Scientist: The target is a bacterial uracil phosphoribosyltransferase: MKTRSLRIGFFLYLITYVMFILSENNSIANNFLSEIRDVSIHQDRLRFRKNLERLGEIMAYEISKTLEFEESEIRTPLQNTKVNTIQNHPILISILRAALPFYQGFSNFFDHASSGFIGAYRAKETSSLHEVNIDLDYLATPALDGKELILIDPMLATGKSFIKSVEALLQNGTPKMIHLASIIAAPEGINYIKESMSIPFKIWTCALDEKLNSKSYIIPGLGDAGDLAFGEKL

The starting design is a 73-residue minibinder: MTLKEIIELVASGELTDPKEVLEAVKEVAEKYGLKGFDAEKFEKKIEEGDKEAEETLYAIAKFLVQIDEKANQ

Here is the predicted structure of the unmutated complex.
């Protein structure tokens, strides 16, 4: 009993320290989230993509508050003045393809940021072994050493896609910090990331949902973000 | 021919060879100094008729068009 209470308190502490949930505070983002979830609205593919972009912009704003700033002197038509601006822009990494509209929102706000991508991982079975090999051929990034990254995927379900992406990214340098940005997260994926991450990180999501189902879909979720944004695969 | 133009031809059905998309992707990735892209392994999967590799290639191409357009604004 006492040990379980201490572990529950430690767990809640770790979530609040390493996690941000946008919808915990009411804002216009709630309306955009509602529209991407609602079956009566989200079939409008153009609007679905626009709402993902809007959420990306809002999340970029929130993440920007944690970055390092420096004092700059600027000249208005009336006076010289000092303002604080971002010292080092983050690198934006899109996990393709579902992340593209959400990524666009980050790119709209971090318009000086370099970008990279991670394509779909393909498990390749090369023998009778049951182990699945993940090919890392589907990525390209700028140099990452000492940088802050924003790794972008709208769905944080099992967390496996995020962790495999981090592992692949480490081939291009060791970042100072990784921001894991999603629209909807499941607790199972949050826990997997916390157990698996080996470098400084923070999880950012618009909503934390109840669970995964037997097919690893987030419940209540929204369905398949890639299909809603781009149509079903052939 | 630009990457954007190639993607438009694929969407219209006028271009069906994913190798042309791959070559344009290589050029844009090099233009922006992106590291880690293994085009030779990618090409092999395309030659094997791997549909998921083709879909991934098109997603990468669309992403790179966005980067290229942003850089030219």
């Amino acid at each position: 009993m006492k040990t379980r209470s201490l572990r529950i308190g430690f767990f809640l502490y770790l979530i609040t320290y390493v996690m941000f949930i946008l919808s915990e505070n009411n804002s216009i983002a709630n309306n955009f989230l509602s529209e991407i979830r609602d079956v009566s609205i989200h079939q409008d593919r153009l609007r679905f993509r626009k709402n993902l972009e809007r959420l990306g912009e809002i999340m970029a704003y929130e993440i920007s508050k944690t970055l390092e700033f420096e004092e700059s002197e600027i000249r208005t038509p009336l006076q010289n003045t000092k303002v604080n601006t971002i010292q080092n822009h983050p690198i934006l990494i899109s996990i393709l393809r579902a992340a593209l509209p959400f990524y666009q929102g980050f790119s709209n706000f971090f318009d000086h940021a370099s970008s990279g991508f991670i394509g779909a991982y393909r498990a390749k079975e090369t023998s009778s072994l049951h182990e699945v090999n993940i090919d890392l051929d589907y990525l390209a990034t700028p140099a990452l050493d000492g940088k802050e990254l924003i790794l972008i995927d709208p769905m944080l379900a099992t967390g496996k896609s995020f962790i495999k992406s981090v592992e692949a990214l480490l081939q291009n340098g060791t970042p100072k910090m990784i921001h894991l940005a999603s629209i909807i997260a499941a607790p199972e994926g949050i826990n997997y990331i916390k157990e698996s991450m080996s470098i400084p990180f923070k999880i950012w999501t618009c909503a934390l949902d109840e669970k995964l189902n037997s097919k690893s879909y987030i419940i209540p979720g929204l369905g398949d973000a890639g299909d809603l944004a781009f149509g079903e695969k052939l | 021919m630009t990457l954007k133009e190639i993607i438009e031809l694929v969407a219209s059905g006028e271009l069906t060879d994913p190798k042309e998309v791959l070559e344009a992707v290589k050029e844009v990735a090099e233009k922006y100094g992106l590291k880690g892209f293994d085009a030779e392994k990618f090409e092999k999967k395309i030659e094997e008729g791997d549909k998921e590799a083709e879909e991934t290639l098109y997603a990468i191409a669309k992403f790179l068009v966005q980067i290229d357009e942003k850089a030219n604004q």

How does it sit?

Colleague: Every structure and effect here is a computed prediction, not a measurement. The binder's fourth helix lays A59, I60, F63 and L64 across a largely hydrophobic target surface that includes L96, L100 and F117. The binder loop from L34 to D38 follows a target loop, making backbone hydrogen bonds to its L139 and T141. The binder's third helix meets target D137 and Y138.

Scientist: That design is our template. Binder L34 rests against target F117 and A140, and binder L64 also touches F117. How do L34->H and L64->R change affinity?

Colleague: They are predicted to lower it sharply, so the template stays. No reliable binding arrangement emerges. Polar groups probably make poor substitutes for leucines beside an aromatic ring.

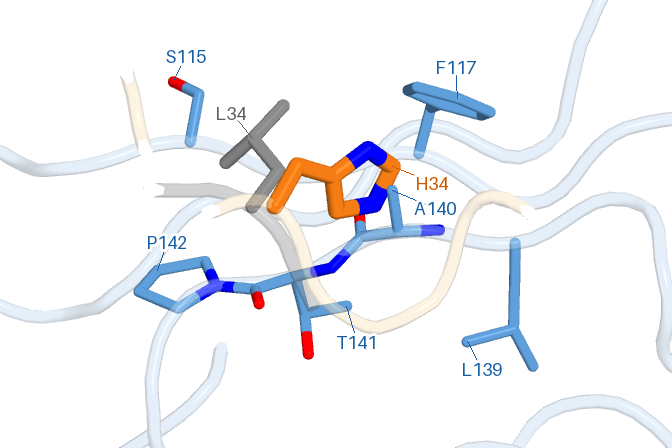
L34->H overlaid on the template's pose near target F117 and A140, with the old side chain gray, the new one orange and target residues blue. The close-ups each come from a single predicted structure, whose polar contacts are dashed; only those that persist from model to model count as bonds in the text.

Scientist: Binder G36 grazes target L136 and L139, while Q66, in helix four, grazes target L100, Y103 and Q104. How does the G36->N, Q66->M mutant compare with the template?

Colleague: Its predicted affinity matches closely, and it isn't adopted. N36 hydrogen-bonds to target N172 and M66 lies against target Y103 and Q104, without evident benefit.

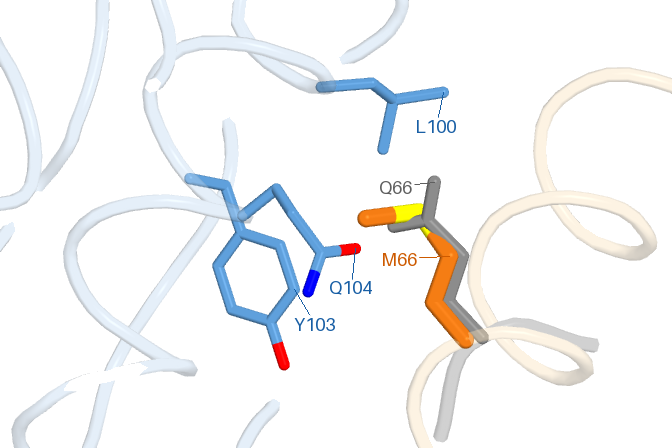
Q66->M beside target L100, Y103 and Q104.

Scientist: In helix four, E55 touches target K233, and F63 nestles among target S94, L96, L100, Y103, G116 and F117. Would I regret ordering E55->L with F63->M?

Colleague: Not really; modelled binding is about the same, and the template stays. L55 meets target R97, while M63 keeps the ring's partners except L96. Flexible, hydrophobic methionine seems able to fill much of that space.

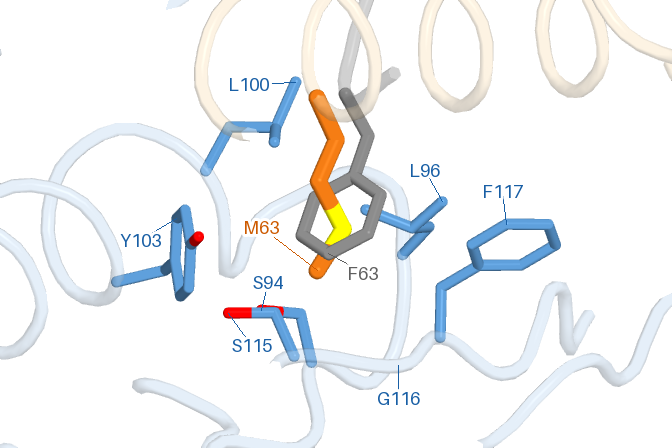
F63->M among target L96, L100, Y103 and F117.

Scientist: Should L34->E and E55->K go into affinity maturation? They replace the binder's leucine against target F117 and A140, and its glutamate against target K233.

Colleague: No; they are predicted to undermine binding severely, leaving no convincing placement. Burying a carboxylate at 34 could be costly, and K55 might repel target K233.

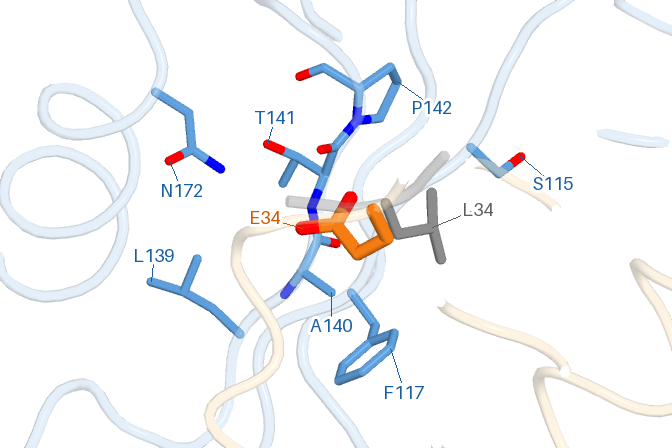
L34->E overlaid on the template's pose near target F117 and A140.

Scientist: Binder F37 touches target F117 and pairs its backbone with target L139. E52, in helix four, skims target R122. What do F37->Y and E52->K do to affinity?

Colleague: It is expected to stay about level, so neither is kept. Y37 preserves the backbone pairing and hydrogen-bonds to target Q171, and K52 meets target Y121. Lost salt bridges from helix three to target D135 and D137 may offset those gains.

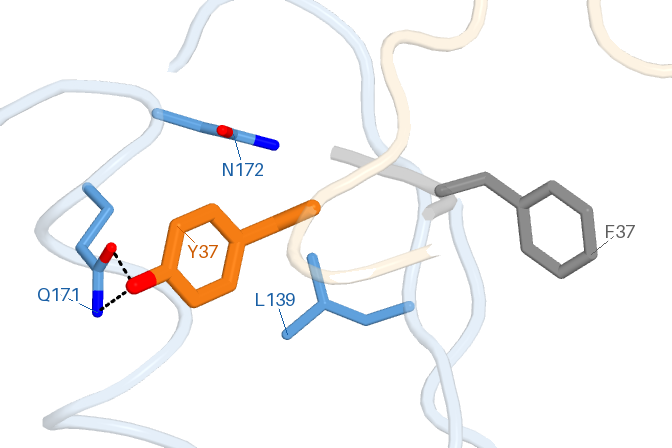
F37->Y near target L139 and Q171, with the old binder overlaid on the new pose.

Scientist: F37->N removes that same ring from target F117. K70->V removes a helix-four lysine that hydrogen-bonds to target S107 and the F110 backbone, and touches D111. How does this mutant compare?

Colleague: It comes close to the template in predicted affinity and doesn't replace it. V70 has no lasting contact, while N37 keeps the backbone pairing with target L139 and adds a hydrogen bond there. That pairing may matter more than the ring.

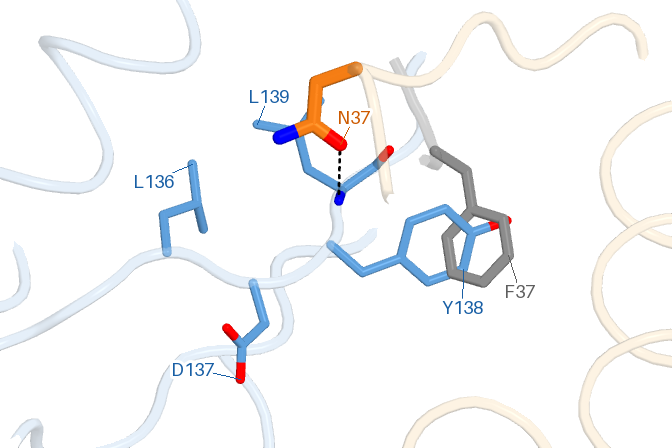
F37->N near target Y138 and L139, with the old binder overlaid on the new pose.

Scientist: Binder L34 sits against target F117 and A140, and its neighbor K35 pairs backbones with target T141. Are L34->N and K35->N an order I'd regret?

Colleague: Probably; predicted binding gets worse, so they are dropped. The binder's position becomes uncertain. Small, polar asparagine plausibly cannot replace leucine's packing, though K35->N may contribute.

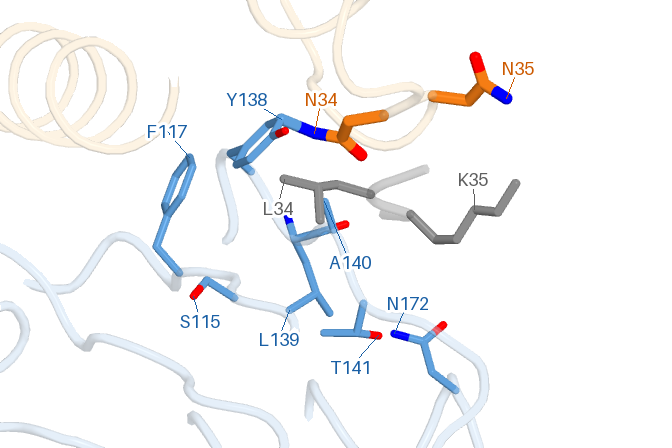
L34->N and K35->N near target F117, A140 and T141.

Scientist: F42, in helix three, leans on target Y138, and K62, in helix four, hardly reaches target L100. Should F42->M and K62->E go forward?

Colleague: Yes; they boost predicted binding, and this becomes the template. M42 retains Y138, E62 settles against L100, and binder F37 now reaches Y138 too. Binder D38 gains a backbone hydrogen bond to target D137, although binder K45 loses its salt bridges. The loop may seat better, but neither mutation can be credited alone.

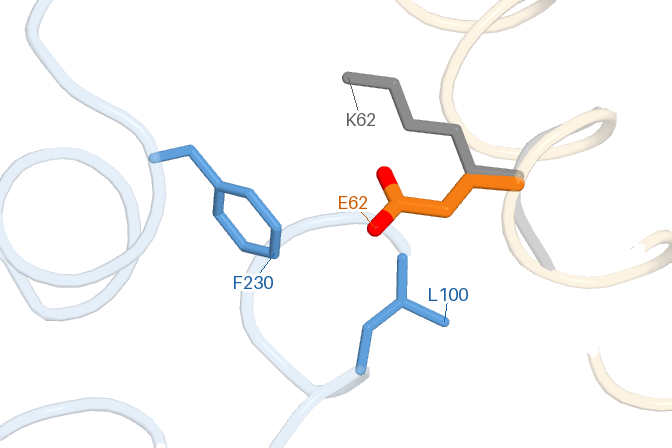
K62->E beside target L100 and F230.

Scientist: Binder K35 pairs backbones with target T141, and binder I60 presses on target L96 and F117. How do K35->L and I60->L change affinity?

Colleague: They likely lower it, by the prediction, and aren't kept. With no dependable complex, the cause is unclear. Leucine's different branching may fit poorly at 60, or 35 may prefer a polar side chain.

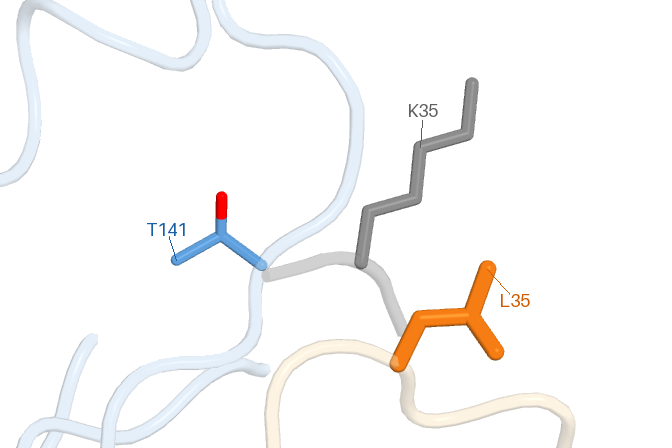
K35->L beside target T141.

Scientist: In the binder loop, G33 brushes target T141 and P142, while F37 contacts target F117, Y138 and the L139 backbone. How does G33->W with F37->Y compare?

Colleague: It falls far short of the template in modelled affinity and is discarded, with no trustworthy placement. Since Y37 is tolerated in an earlier mutant, I suspect bulky tryptophan distorts a turn that needs glycine, though the backgrounds differ.

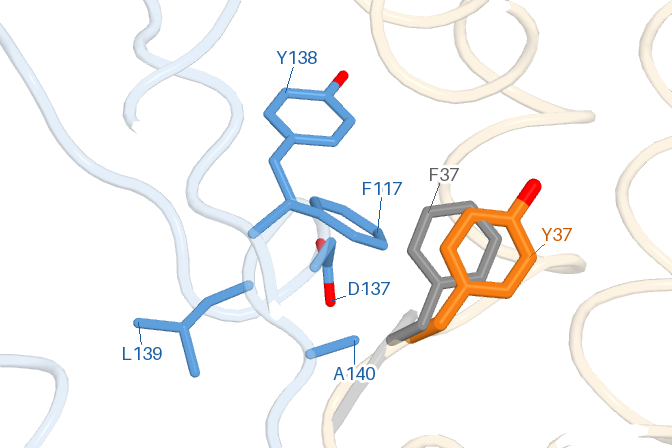
F37->Y near target F117, Y138 and L139.

Scientist: Binder L34 now touches target A140 and T141. Binder D38 pairs backbones with target D137, despite their like charges. Would I regret L34->H with D38->E?

Colleague: Probably; computed binding gets much worse, and the template stays. The complex is unresolved. Glutamate keeps the unfavorable charge, but losing L34 is the common thread with earlier setbacks.

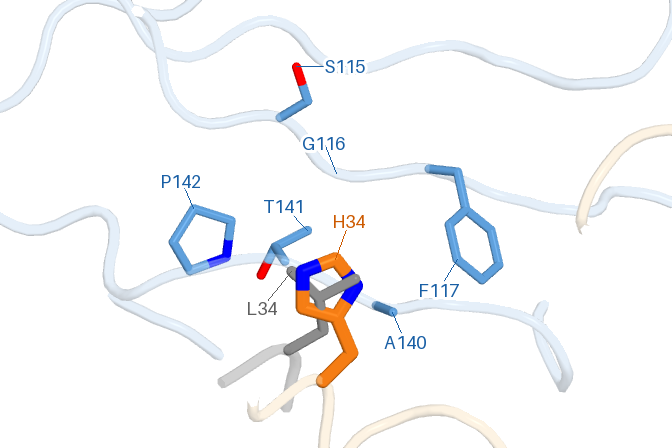
L34->H near target F117, A140 and T141.

Scientist: Binder G36 now skims target D137 and L139, and binder Q66 still skims target L100, Y103 and Q104. Should G36->N and Q66->M go into maturation on this template?

Colleague: Yes; here they are expected to strengthen binding, giving a new template. N36 both hydrogen-bonds to target N172 and rests against it, and M66 lies on target Y103, while binder D38 leaves target D137. The same pair is neutral on the starting design, so its value seems to depend on M42, E62 or both.

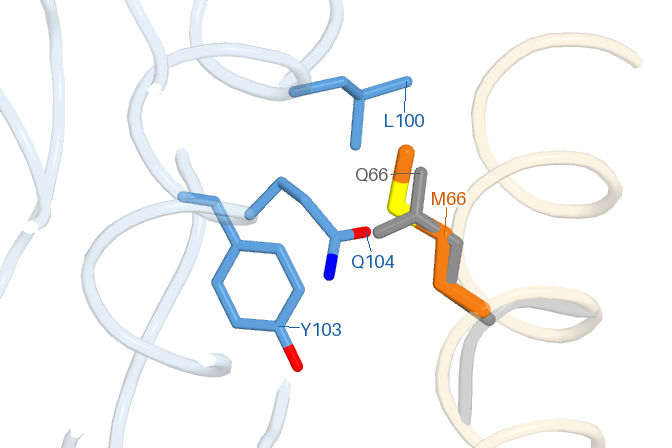
Q66->M near target L100, Y103 and Q104.

Scientist: Binder M42 contacts target Y138, and I67, in helix four, contacts target S115. How do M42->Y and I67->V affect affinity?

Colleague: The prediction is a steep fall, so both are dropped. Y42 still meets Y138, but the shorter V67 scarcely reaches S115, and binder T56 loses Y138. Packing probably loosens at both sites.

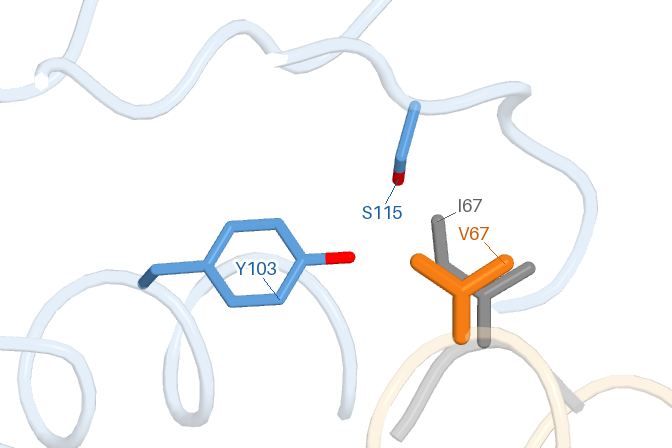
I67->V beside target Y103 and S115.

Scientist: Binder N36 hydrogen-bonds to target N172, and binder M66 rests on target Y103. How does N36->L with M66->Y measure up?

Colleague: Its predicted affinity is far below the template's, so we leave it. No clear docking emerges. Leucine cannot make the side-chain hydrogen bond, and a rigid tyrosine may crowd the space methionine fits.

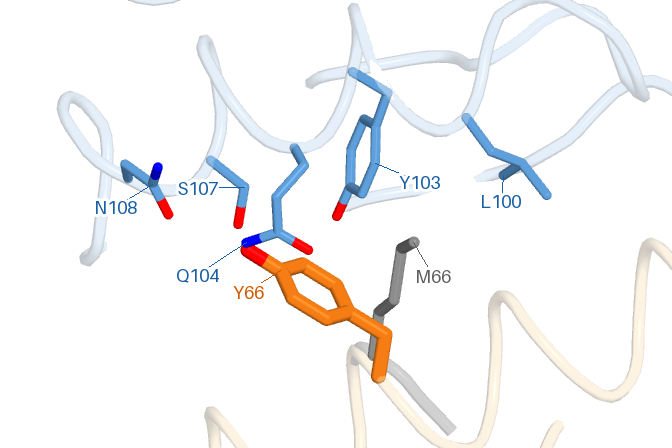
M66->Y overlaid on the template's pose near target Y103 and Q104.

Scientist: Binder F37 and M42 both touch target Y138, with F37 also on target F117. Would I regret ordering F37->W and M42->E?

Colleague: Probably; modelled binding is far weaker, and neither is kept. There is no credible arrangement to inspect, but tryptophan may be too large, and glutamate puts charge where hydrophobic side chains have fitted.

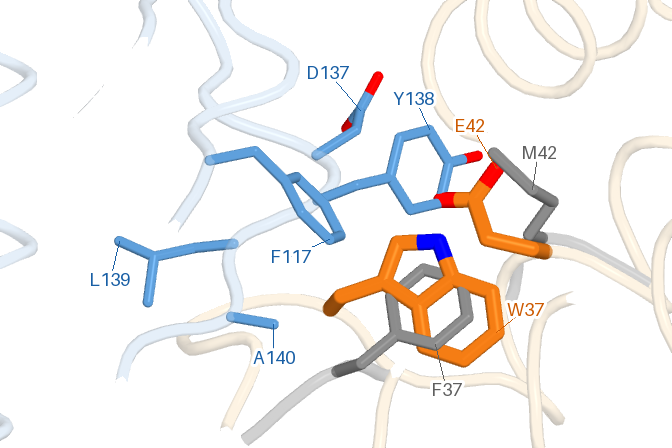
F37->W and M42->E overlaid on the template's pose near target F117 and Y138.

Scientist: Binder K35 pairs backbones with target T141, and binder E55 touches target K233. Do K35->T and E55->N belong in the maturation round?

Colleague: They're optional; predicted binding hardly moves, and the template stays. T35 has no persistent contact, N55 only grazes K233, and binder N36 trades target N172 for A140. The contacts don't explain why those losses cost so little.

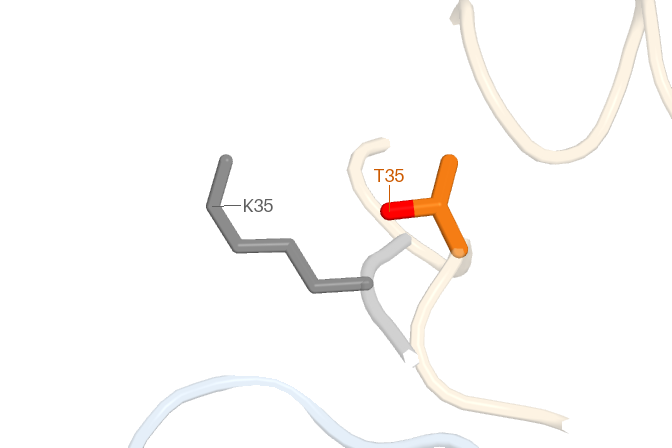
K35->T with the old binder overlaid on the new pose and no target residue close enough to draw.

Scientist: Binder E52 now meets target Y121, and binder I60 sits against target L96 and F117. How do E52->H and I60->K change affinity?

Colleague: They are expected to lower it greatly and are set aside. The binder finds no well-defined position. Forcing lysine's charge against two hydrophobic residues is the likelier cause, though it isn't isolated.

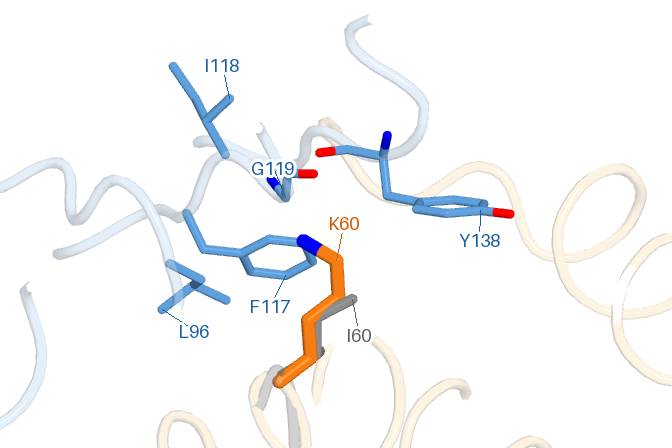
I60->K overlaid on the template's pose near target L96 and F117.

Scientist: Binder L15, in a loop, and A29, in helix two, have no consistent target contact. How does L15->P with A29->I compare with the template?

Colleague: It far outperforms it in predicted affinity and becomes the template. I29 reaches target F117 as binder L34 gives up that contact, and binder K70 gains a hydrogen bond to the backbone of target F110. The larger side chain plausibly covers F117 better. P15 stays off the interface but might stiffen its loop, so either could contribute.

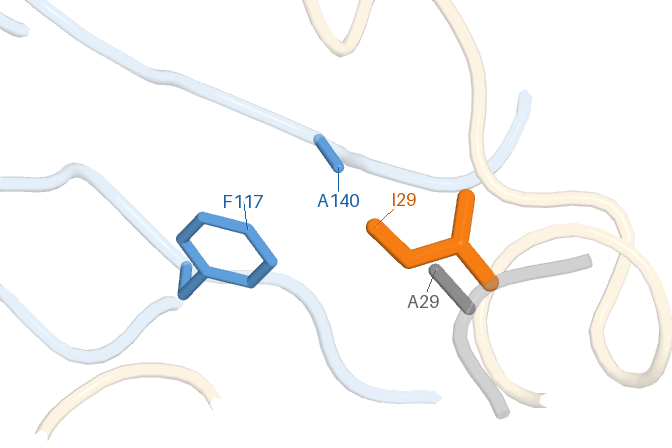
A29->I beside target F117 and A140.

Scientist: Which design is best overall?

Colleague: That one, carrying L15->P, A29->I, G36->N, F42->M, K62->E and Q66->M. It is predicted to bind far better than the start, with a confidently modelled interface: MTLKEIIELVASGEPTDPKEVLEAVKEVIEKYGLKNFDAEKMEKKIEEGDKEAEETLYAIAEFLVMIDEKANQ

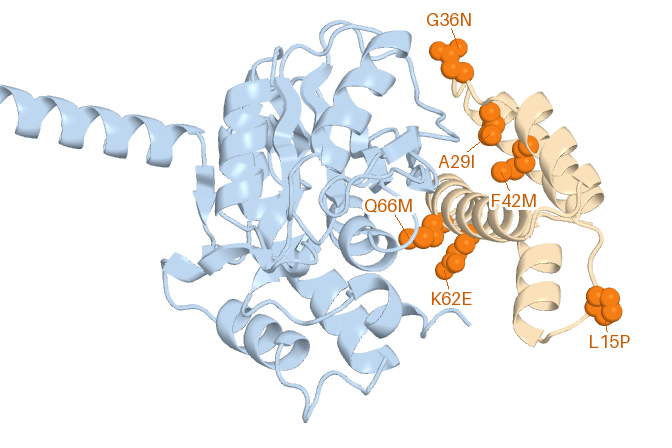
The final complex, with the target pale blue, the binder pale orange and side chains that differ from the start as orange spheres.

Scientist: What does this target want from a binder?

Colleague: The predictions favor hydrophobic cover for target F117, supplied by binder I29, F37, I60 and F63. Binder M42 against target Y138, M66 against Y103 and I67 against S115 extend that packing. They also favor a binder loop with leucine at 34 beside target A140, backbone pairing to target L139 and T141, and asparagine at 36 near target N172. Around this core, binder E52, E55 and E62 form salt bridges with target R122, K233 and R97, respectively, although 52 and 55 tolerate some substitution.

The clearest thing to avoid is a polar or charged residue at binder position 34. Charge at 42, 60 or 64, bulky rings at 33 or 66, tryptophan at 37 and a shorter side chain at 67 also look unfavorable, with less certainty, since each appears only alongside another mutation.